Interviewer: A glutamate sits in a loop just beyond an acidic helix on our target, a helix-turn-helix protein from Bacillaceae. The target's sequence is: MAYRIGRCLLSEKLEELEMTPAELARRLGVHRQQVDKWINGKQKMNMESAKNVASILNLDHGDQLYEWIIIPNRKKA

The starting binder is this nanobody: QLQLVESGGGLVQAGGSMRLSCAASRNIIRLSIGWHRQAPGKQRELVAKISRFRTTYADSVKGRFTISRDNTKNTVYLQMNSLKVEDTAVYYCAAFNFMTEDTYWGQGTQVTVSS

In silico complex, binder last:
């Protein structure tokens, strides 16, 4: 089994908390454009960013910010 | 641009029921849509709102009003039961996009509850 990163869930988490991307950016100390790039999928959060975002949103783990696609092992080489 | 068109308002006797509709000109899945009301001489107040994740009601309407939405029709409904004279107001549909932070308002519909 392997995992592939899927769709970013940041917009849904923000909607759920009724928090705007601008407010998240303010709390993180980043430009609004950085949050936009994560939301629209132009850039993936690195581990540090995902941990900080998860902390602000009261999520247990940064991987909760993404869907994960299970990739079955095809075969041994 | 998002356009919001309210319908369903009018005159109703106290204790009666009325259903308001708010039709949106585009997809509403990612929007917070709700109803605000403004009585003469009062500030506009939230009545109810609905998003993918939650519904919220003003305390004054809990148990009497129900908000719902039909994403296939891009429409939000407010079912108002056990109406009181103090529910008399202009009811405005409003939508908020958390990503763009834009707010959109309808033109309002009058609801009048007679005793």
């Amino acid at each position: 089994m392997a995992y592939r990163i899927g769709r970013c869930l940041l917009s849904e988490k923000l909607e759920e908390l009724e928090m705007t991307p601008a407010e998240l950016a303010r709390r993180l100390g980043v430009h609004r454009q950085q949050v936009d790039k994560w939301i629209n999928g132009k850039q993936k959060m690195n581990m540090e960013s995902a941990k900080n975002v998860a902390s602000i949103l009261n999520l247990d783990h940064g991987d909760q910010l993404y869907e994960w696609i299970i990739i079955p092992n095809r075969k041994k080489a | 641009q998002l356009q919001l068109v309210e319908s369903g308002g009018g005159l109703v006797q106290a204790g009666g029921s009325m259903r308001l509709s708010c039709a949106a000109s585009r997809n509403i899945i990612r929007l917070s849509i709700g109803w605000h009301r403004q009585a003469p001489g009062k500030q506009r107040e939230l009545v109810a709102k609905i998003s993918r994740f939650r519904t919220t009601y003003a305390d004054s309407v809990k148990g009497r009003f129900t908000i719902s939405r039909d994403n296939t029709k891009n429409t939000v409904y407010l079912q108002m039961n056990s109406l009181k004279v103090e529910d008399t107001a202009v009811y405005y549909c409003a939508a908020f996009n958390f990503m763009t932070e834009d707010t959109y308002w309808g033109q309002g519909t009058q609801v009048t509850v007679s005793s």

How do they meet?

Designer: The structures are predicted, and every outcome comes from comparing modelled interfaces, so nothing here is measured. Numbering runs sequentially along each chain, without an antibody scheme. That glutamate is the target's Glu18, which forms a salt bridge with binder Lys49. Further along CDR2, Arg52, Phe53 and Arg54 meet the target's Glu12, Glu15 and Glu16. CDR1 reaches target Ser11, while CDR3 extends from the helix across target Thr20 to Arg32.

Interviewer: What happens in the first trial, binder Arg52 to His?

Designer: It is predicted to destabilize the complex. Arginine forms salt bridges with target Glu12 and Glu15, whereas the histidine variant cannot be placed reliably. A shorter, mostly neutral side chain probably serves those acids poorly.

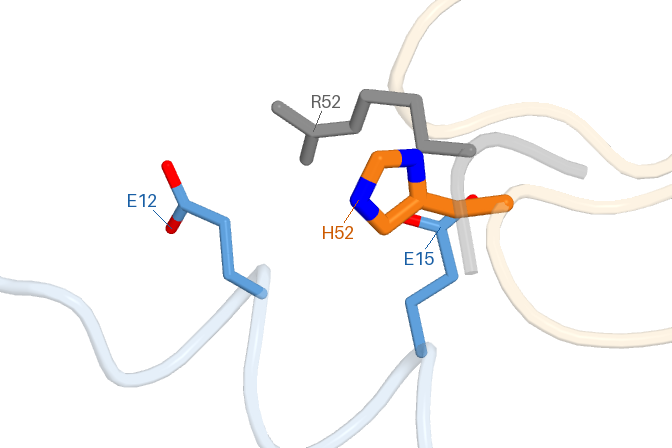
Binder Arg52 to His, with the old side chain in gray, the new one in orange, and target Glu12 and Glu15 in blue. The close-ups each come from a single predicted structure, whose polar contacts are dashed; the text goes by what most predictions agree on, which may be fewer bonds.

Interviewer: And Phe98 to Leu, in CDR3?

Designer: This swap is predicted to stabilize the complex, giving the best design so far. Leucine keeps phenylalanine's packing against target Glu15 and Glu18 and adds Met19 and Thr20. Binder Phe96 leaves Thr20, and binder Glu101 loses its hydrogen bond to the target's Ala22 backbone. The smaller, branched side chain may fit the loop better.

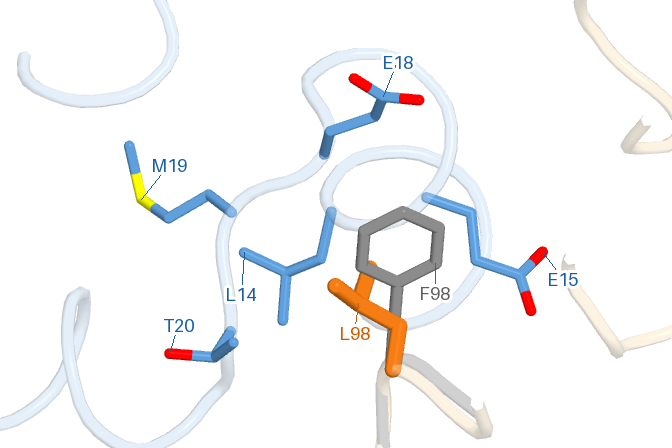
Binder Phe98 to Leu, beside target Glu15, Glu18, Met19 and Thr20.

Interviewer: With Leu98 carried forward, what about Glu101 to Ile in the same loop?

Designer: The prediction is a strongly destabilized complex. Glutamate rests against target Thr20 and pairs with Arg32, and with isoleucine no dependable arrangement emerges. Losing an acid beside that arginine is a plausible cause.

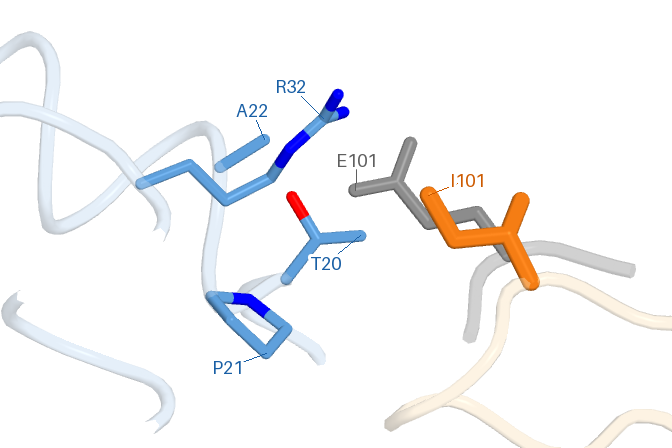
Binder Glu101 to Ile, with target Thr20, Pro21, Ala22 and Arg32.

Interviewer: How does binder Glu101 to His compare with the best design so far?

Designer: It too is predicted to destabilize the complex greatly, and the binder's position becomes uncertain. Histidine can form hydrogen bonds but offers target Arg32 no negative charge, which suggests that polarity alone is insufficient.

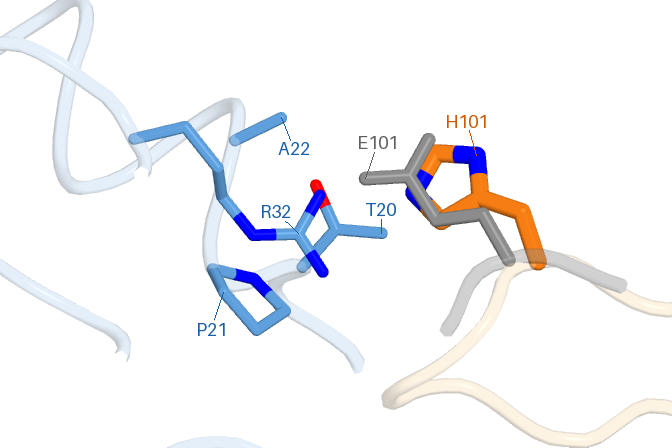
Binder Glu101 to His, with target Thr20, Pro21, Ala22 and Arg32.

Interviewer: What does Phe53 to Arg do in CDR2?

Designer: It is predicted to destabilize the complex. The ring lies across target Glu15 and Glu16. Arginine packs and forms a salt bridge with Glu16 but leaves Glu15, while binder Ser51 gains a hydrogen bond to target Glu18. Covering the glutamates' carbon chains may matter more here than matching their charge.

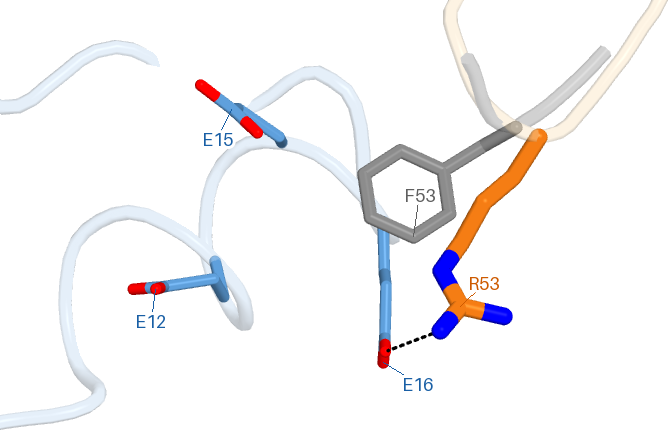
Binder Phe53 to Arg, near target Glu12, Glu15 and Glu16.

Interviewer: The next trial combines binder Arg54 to Lys, Leu98 to Phe, Met99 to Ile and Glu101 to Arg. How does it fare?

Designer: Together they are predicted to destabilize the complex severely. The original residues reach from the target's Ser11 and Glu16 across its loop to Arg32, and the variant has no trustworthy placement. Arginine at 101 could repel target Arg32, but the swaps' effects cannot be separated.

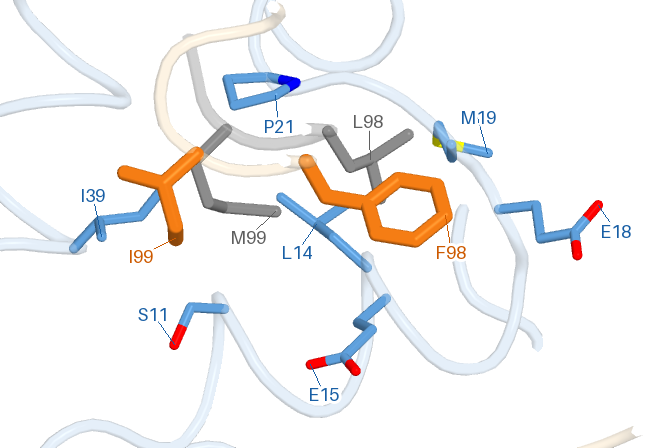
Binder Leu98 to Phe and Met99 to Ile, with target residues including Leu14, Glu15, Glu18 and Pro21.

Interviewer: What about Met99 to His alone, in CDR3?

Designer: A large destabilization is predicted. Methionine nestles against target Ser11, Leu14 and Pro21. Histidine keeps the hydrogen bond from its backbone to target Arg32 but loses that packing, and binder Glu101 loses its salt bridge to Arg32. This largely nonpolar patch seems to suit a flexible, hydrophobic side chain.

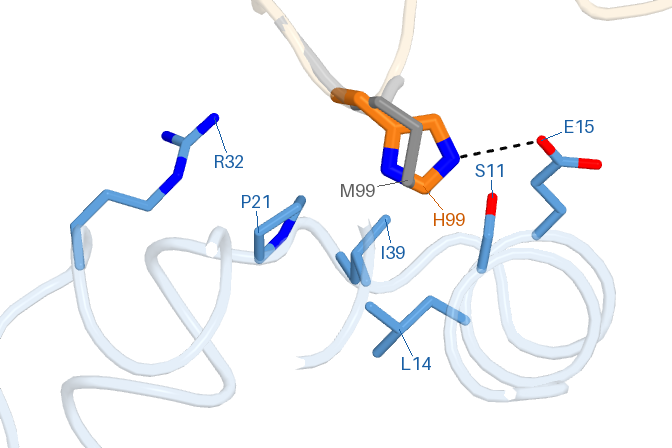
Binder Met99 to His, with target Ser11, Leu14, Pro21 and Arg32.

Interviewer: And binder Leu31 to Met, Thr55 to Ile, Thr56 to Asp and Leu98 to Phe together?

Designer: That set is predicted to destabilize the complex. Positions 31, 55 and 56 make no consistent contact before or after. Phe98 gives up target Met19 and Thr20, while the starting contacts of binder Phe96 and Glu101 return. This fits a preference for Leu98, though the other swaps could contribute.

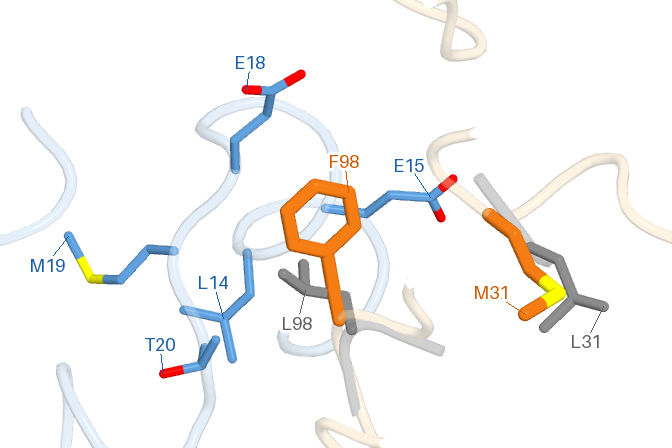
Binder Leu98 to Phe and Leu31 to Met, with target Glu15, Glu18, Met19 and Thr20.

Interviewer: What comes of the binder's Ser32 to Leu, in CDR1?

Designer: It is predicted to stabilize the complex, and it joins Leu98 in the best design so far. Serine has no lasting contact, whereas leucine reaches target Glu18, perhaps filling a gap beside it. Binder Phe96 regains target Thr20, while Leu98 lets go of Met19 and Thr20.

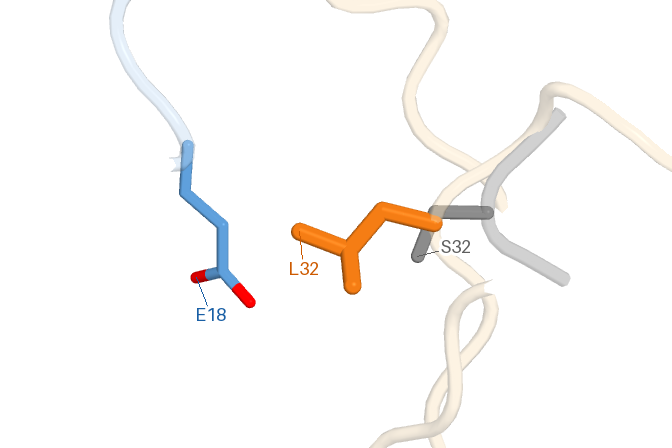
Binder Ser32 to Leu, beside target Glu18.

Interviewer: On that design, what does binder Glu101 to Leu do?

Designer: The swap is predicted to destabilize the complex sharply. Here glutamate both packs against target Thr20 and hydrogen-bonds to it, and leucine retains only the packing. Binder Phe96 also loses Thr20, and binder Leu98 loses target Glu15. Similar bulk apparently cannot replace the carboxylate.

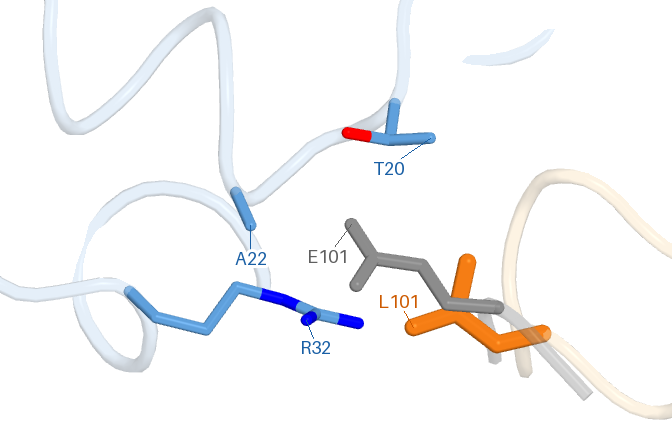
Binder Glu101 to Leu, with target Thr20, Ala22 and Arg32.

Interviewer: And Arg54 to Asn, in CDR2?

Designer: Predicted stability is essentially unchanged, so arginine stays. Asparagine preserves the hydrogen bond to the target's Glu16 backbone but drops the salt bridge to Glu18. Binder Leu98 picks up target Leu14, Met19 and Thr20, which may compensate.

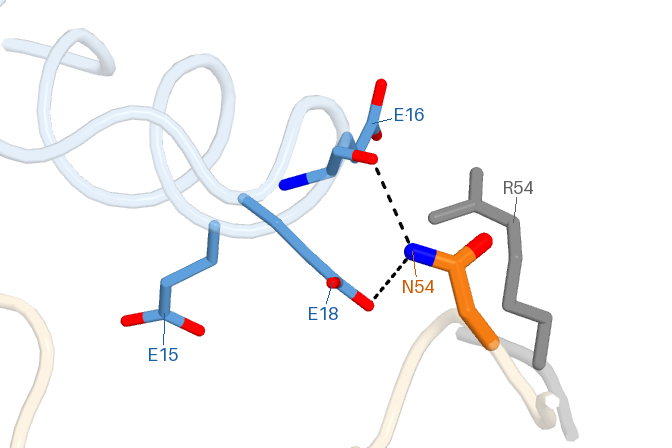
Binder Arg54 to Asn, near target Glu15, Glu16 and Glu18.

Interviewer: How about Ser51 to Thr, also in CDR2?

Designer: The complex is predicted to be about as stable as before, and the swap is not kept. Serine has no regular partner, while threonine, with its extra methyl group, leans on target Glu18. An added contact does not always bring a gain.

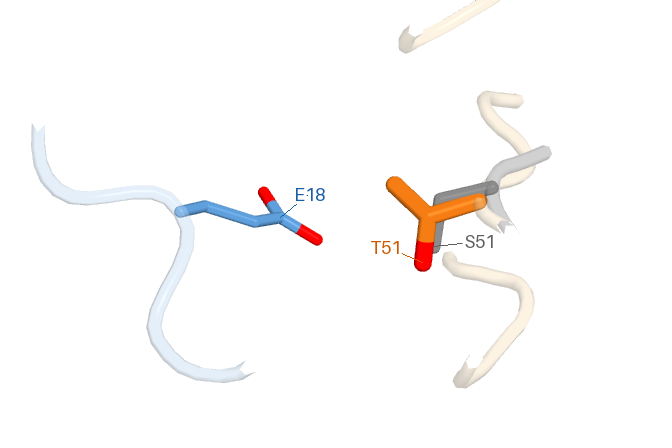
Binder Ser51 to Thr, beside target Glu18.

Interviewer: What about binder Phe53 to Tyr?

Designer: It is predicted to leave stability much the same, so phenylalanine remains. Tyrosine keeps the ring against target Glu15 and Glu16 and adds a hydrogen bond to the Glu12 backbone. Preserving the ring probably explains why it is tolerated.

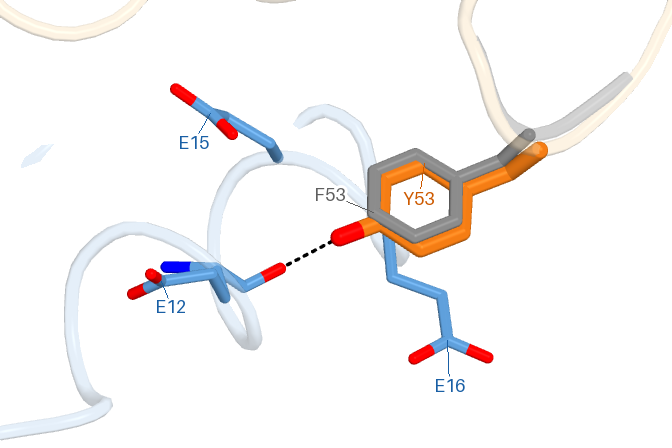
Binder Phe53 to Tyr, near target Glu12, Glu15 and Glu16.

Interviewer: Take binder Arg30 to Gly, Arg52 to Lys, Arg54 to Tyr and Glu101 to Arg. What is the outcome?

Designer: They are predicted to destabilize the complex heavily. Beforehand, Arg30 and Arg52 pair with target Glu15, Arg54 pairs with Glu18, and Glu101 bonds to Thr20. Afterwards the placement is too uncertain to read. Disrupted charge pairing is a likely reason, though no single swap can be blamed.

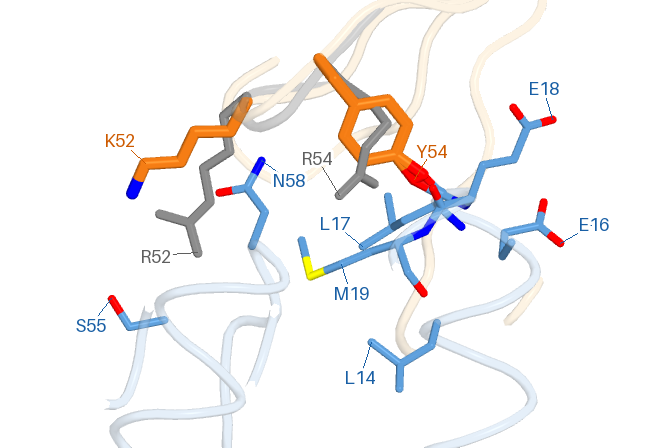
Binder Arg54 to Tyr and Arg52 to Lys, with the old binder laid onto the new pose, near target Glu16, Leu17, Glu18 and Met19.

Interviewer: And binder Leu32 to Thr, Arg52 to Gly, Phe53 to Val and Glu101 to Tyr?

Designer: This trial is also predicted to destabilize the complex greatly. It shrinks side chains touching target Glu15, Glu16 and Glu18 and replaces the acid at target Thr20. No convincing arrangement results, so the contacts cannot tell us which change matters most.

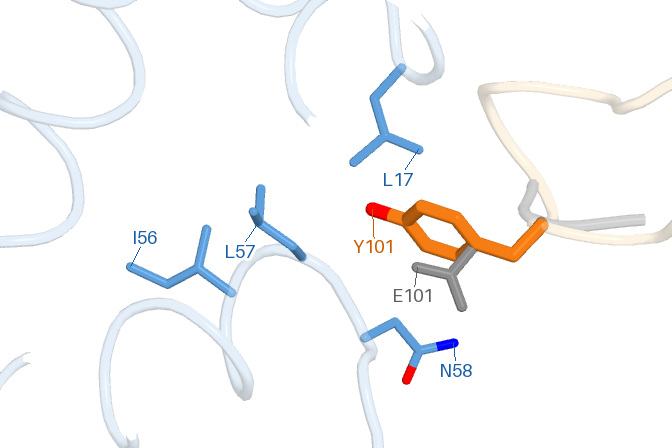
Binder Glu101 to Tyr, with the old binder laid onto the new pose, near target Leu17, Ile56, Leu57 and Asn58.

Interviewer: What of binder Arg52 to Gly, Leu98 to Val, Met99 to Arg and Glu101 to Arg?

Designer: A far less stable complex is predicted. The replaced residues supply a salt bridge to target Glu15, packing around Leu14, Glu18 and Pro21, and a hydrogen bond to Thr20. The new contacts are unclear. Positive charges near target Arg32 may be unfavorable, but this trial does not isolate that.

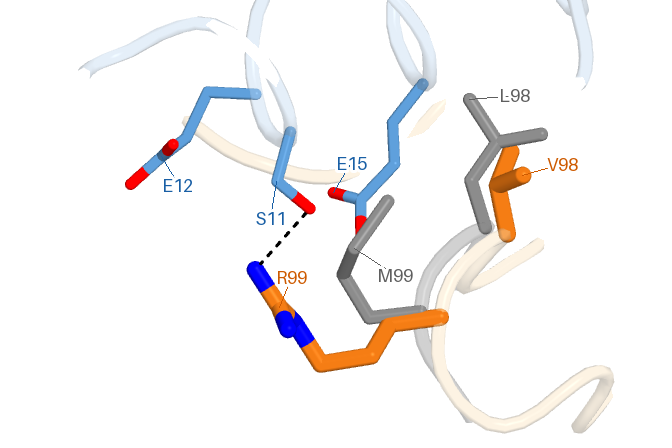
Binder Met99 to Arg and Leu98 to Val, with the old binder laid onto the new pose, near target Ser11, Glu12 and Glu15.

Interviewer: How do binder Ser51 to Thr, Phe53 to Tyr, Asp102 to Glu and Thr103 to Ser fare together?

Designer: They are predicted to stabilize the complex, and all are kept. Thr51 adds packing against target Glu18, and Tyr53 bonds to the target's Glu12 backbone while still covering Glu15 and Glu16. CDR3 positions 102 and 103 make no persistent contact in either form. Thr51 and Tyr53 are each neutral alone, so small gains may add up, or the CDR3 swaps may act indirectly. The contacts don't settle it.

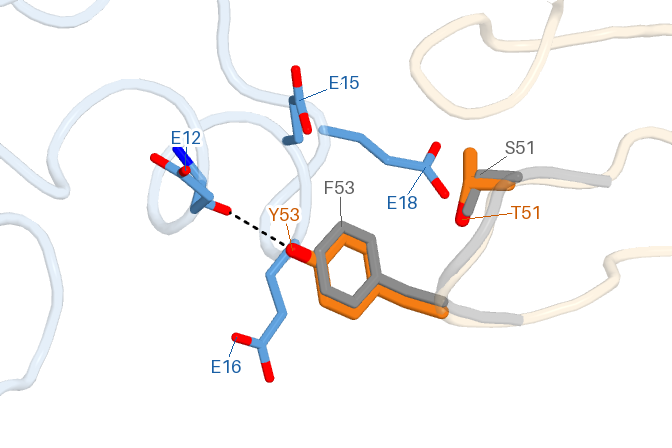
Binder Phe53 to Tyr and Ser51 to Thr, with target Glu12, Glu15, Glu16 and Glu18.

Interviewer: Which design is best overall?

Designer: The one carrying Leu32, Thr51, Tyr53, Leu98, Glu102 and Ser103. Its complex is predicted to be far more stable than the starting one, although confidence in the interface is moderate. Its sequence is: QLQLVESGGGLVQAGGSMRLSCAASRNIIRLLIGWHRQAPGKQRELVAKITRYRTTYADSVKGRFTISRDNTKNTVYLQMNSLKVEDTAVYYCAAFNLMTEESYWGQGTQVTVSS

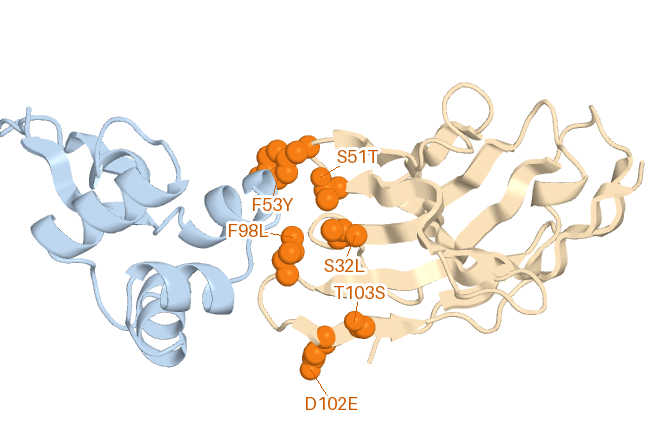
The whole final complex, with the target in pale blue, the binder in pale orange, and side chains that differ from the start as orange spheres.

Interviewer: So what does this target want from a binder?

Designer: The predictions favor surrounding its glutamates with both positive charge and packing. Binder Arg30 and Arg52 pair with target Glu15, and binder Lys49 and Arg54 with Glu18, though asparagine is tolerated at 54. An aromatic ring at binder position 53 covers the acidic helix, and leucines at 32 and 98 flank target Glu18, with Thr51 alongside.

In CDR3, they favor methionine at 99 against target Leu14 and Pro21, and glutamate at 101 facing target Thr20 and Arg32. They argue against histidine at binder position 52 or 99, arginine at 53, and giving up the acid at 101, since every variant without it is predicted to form a far less stable complex.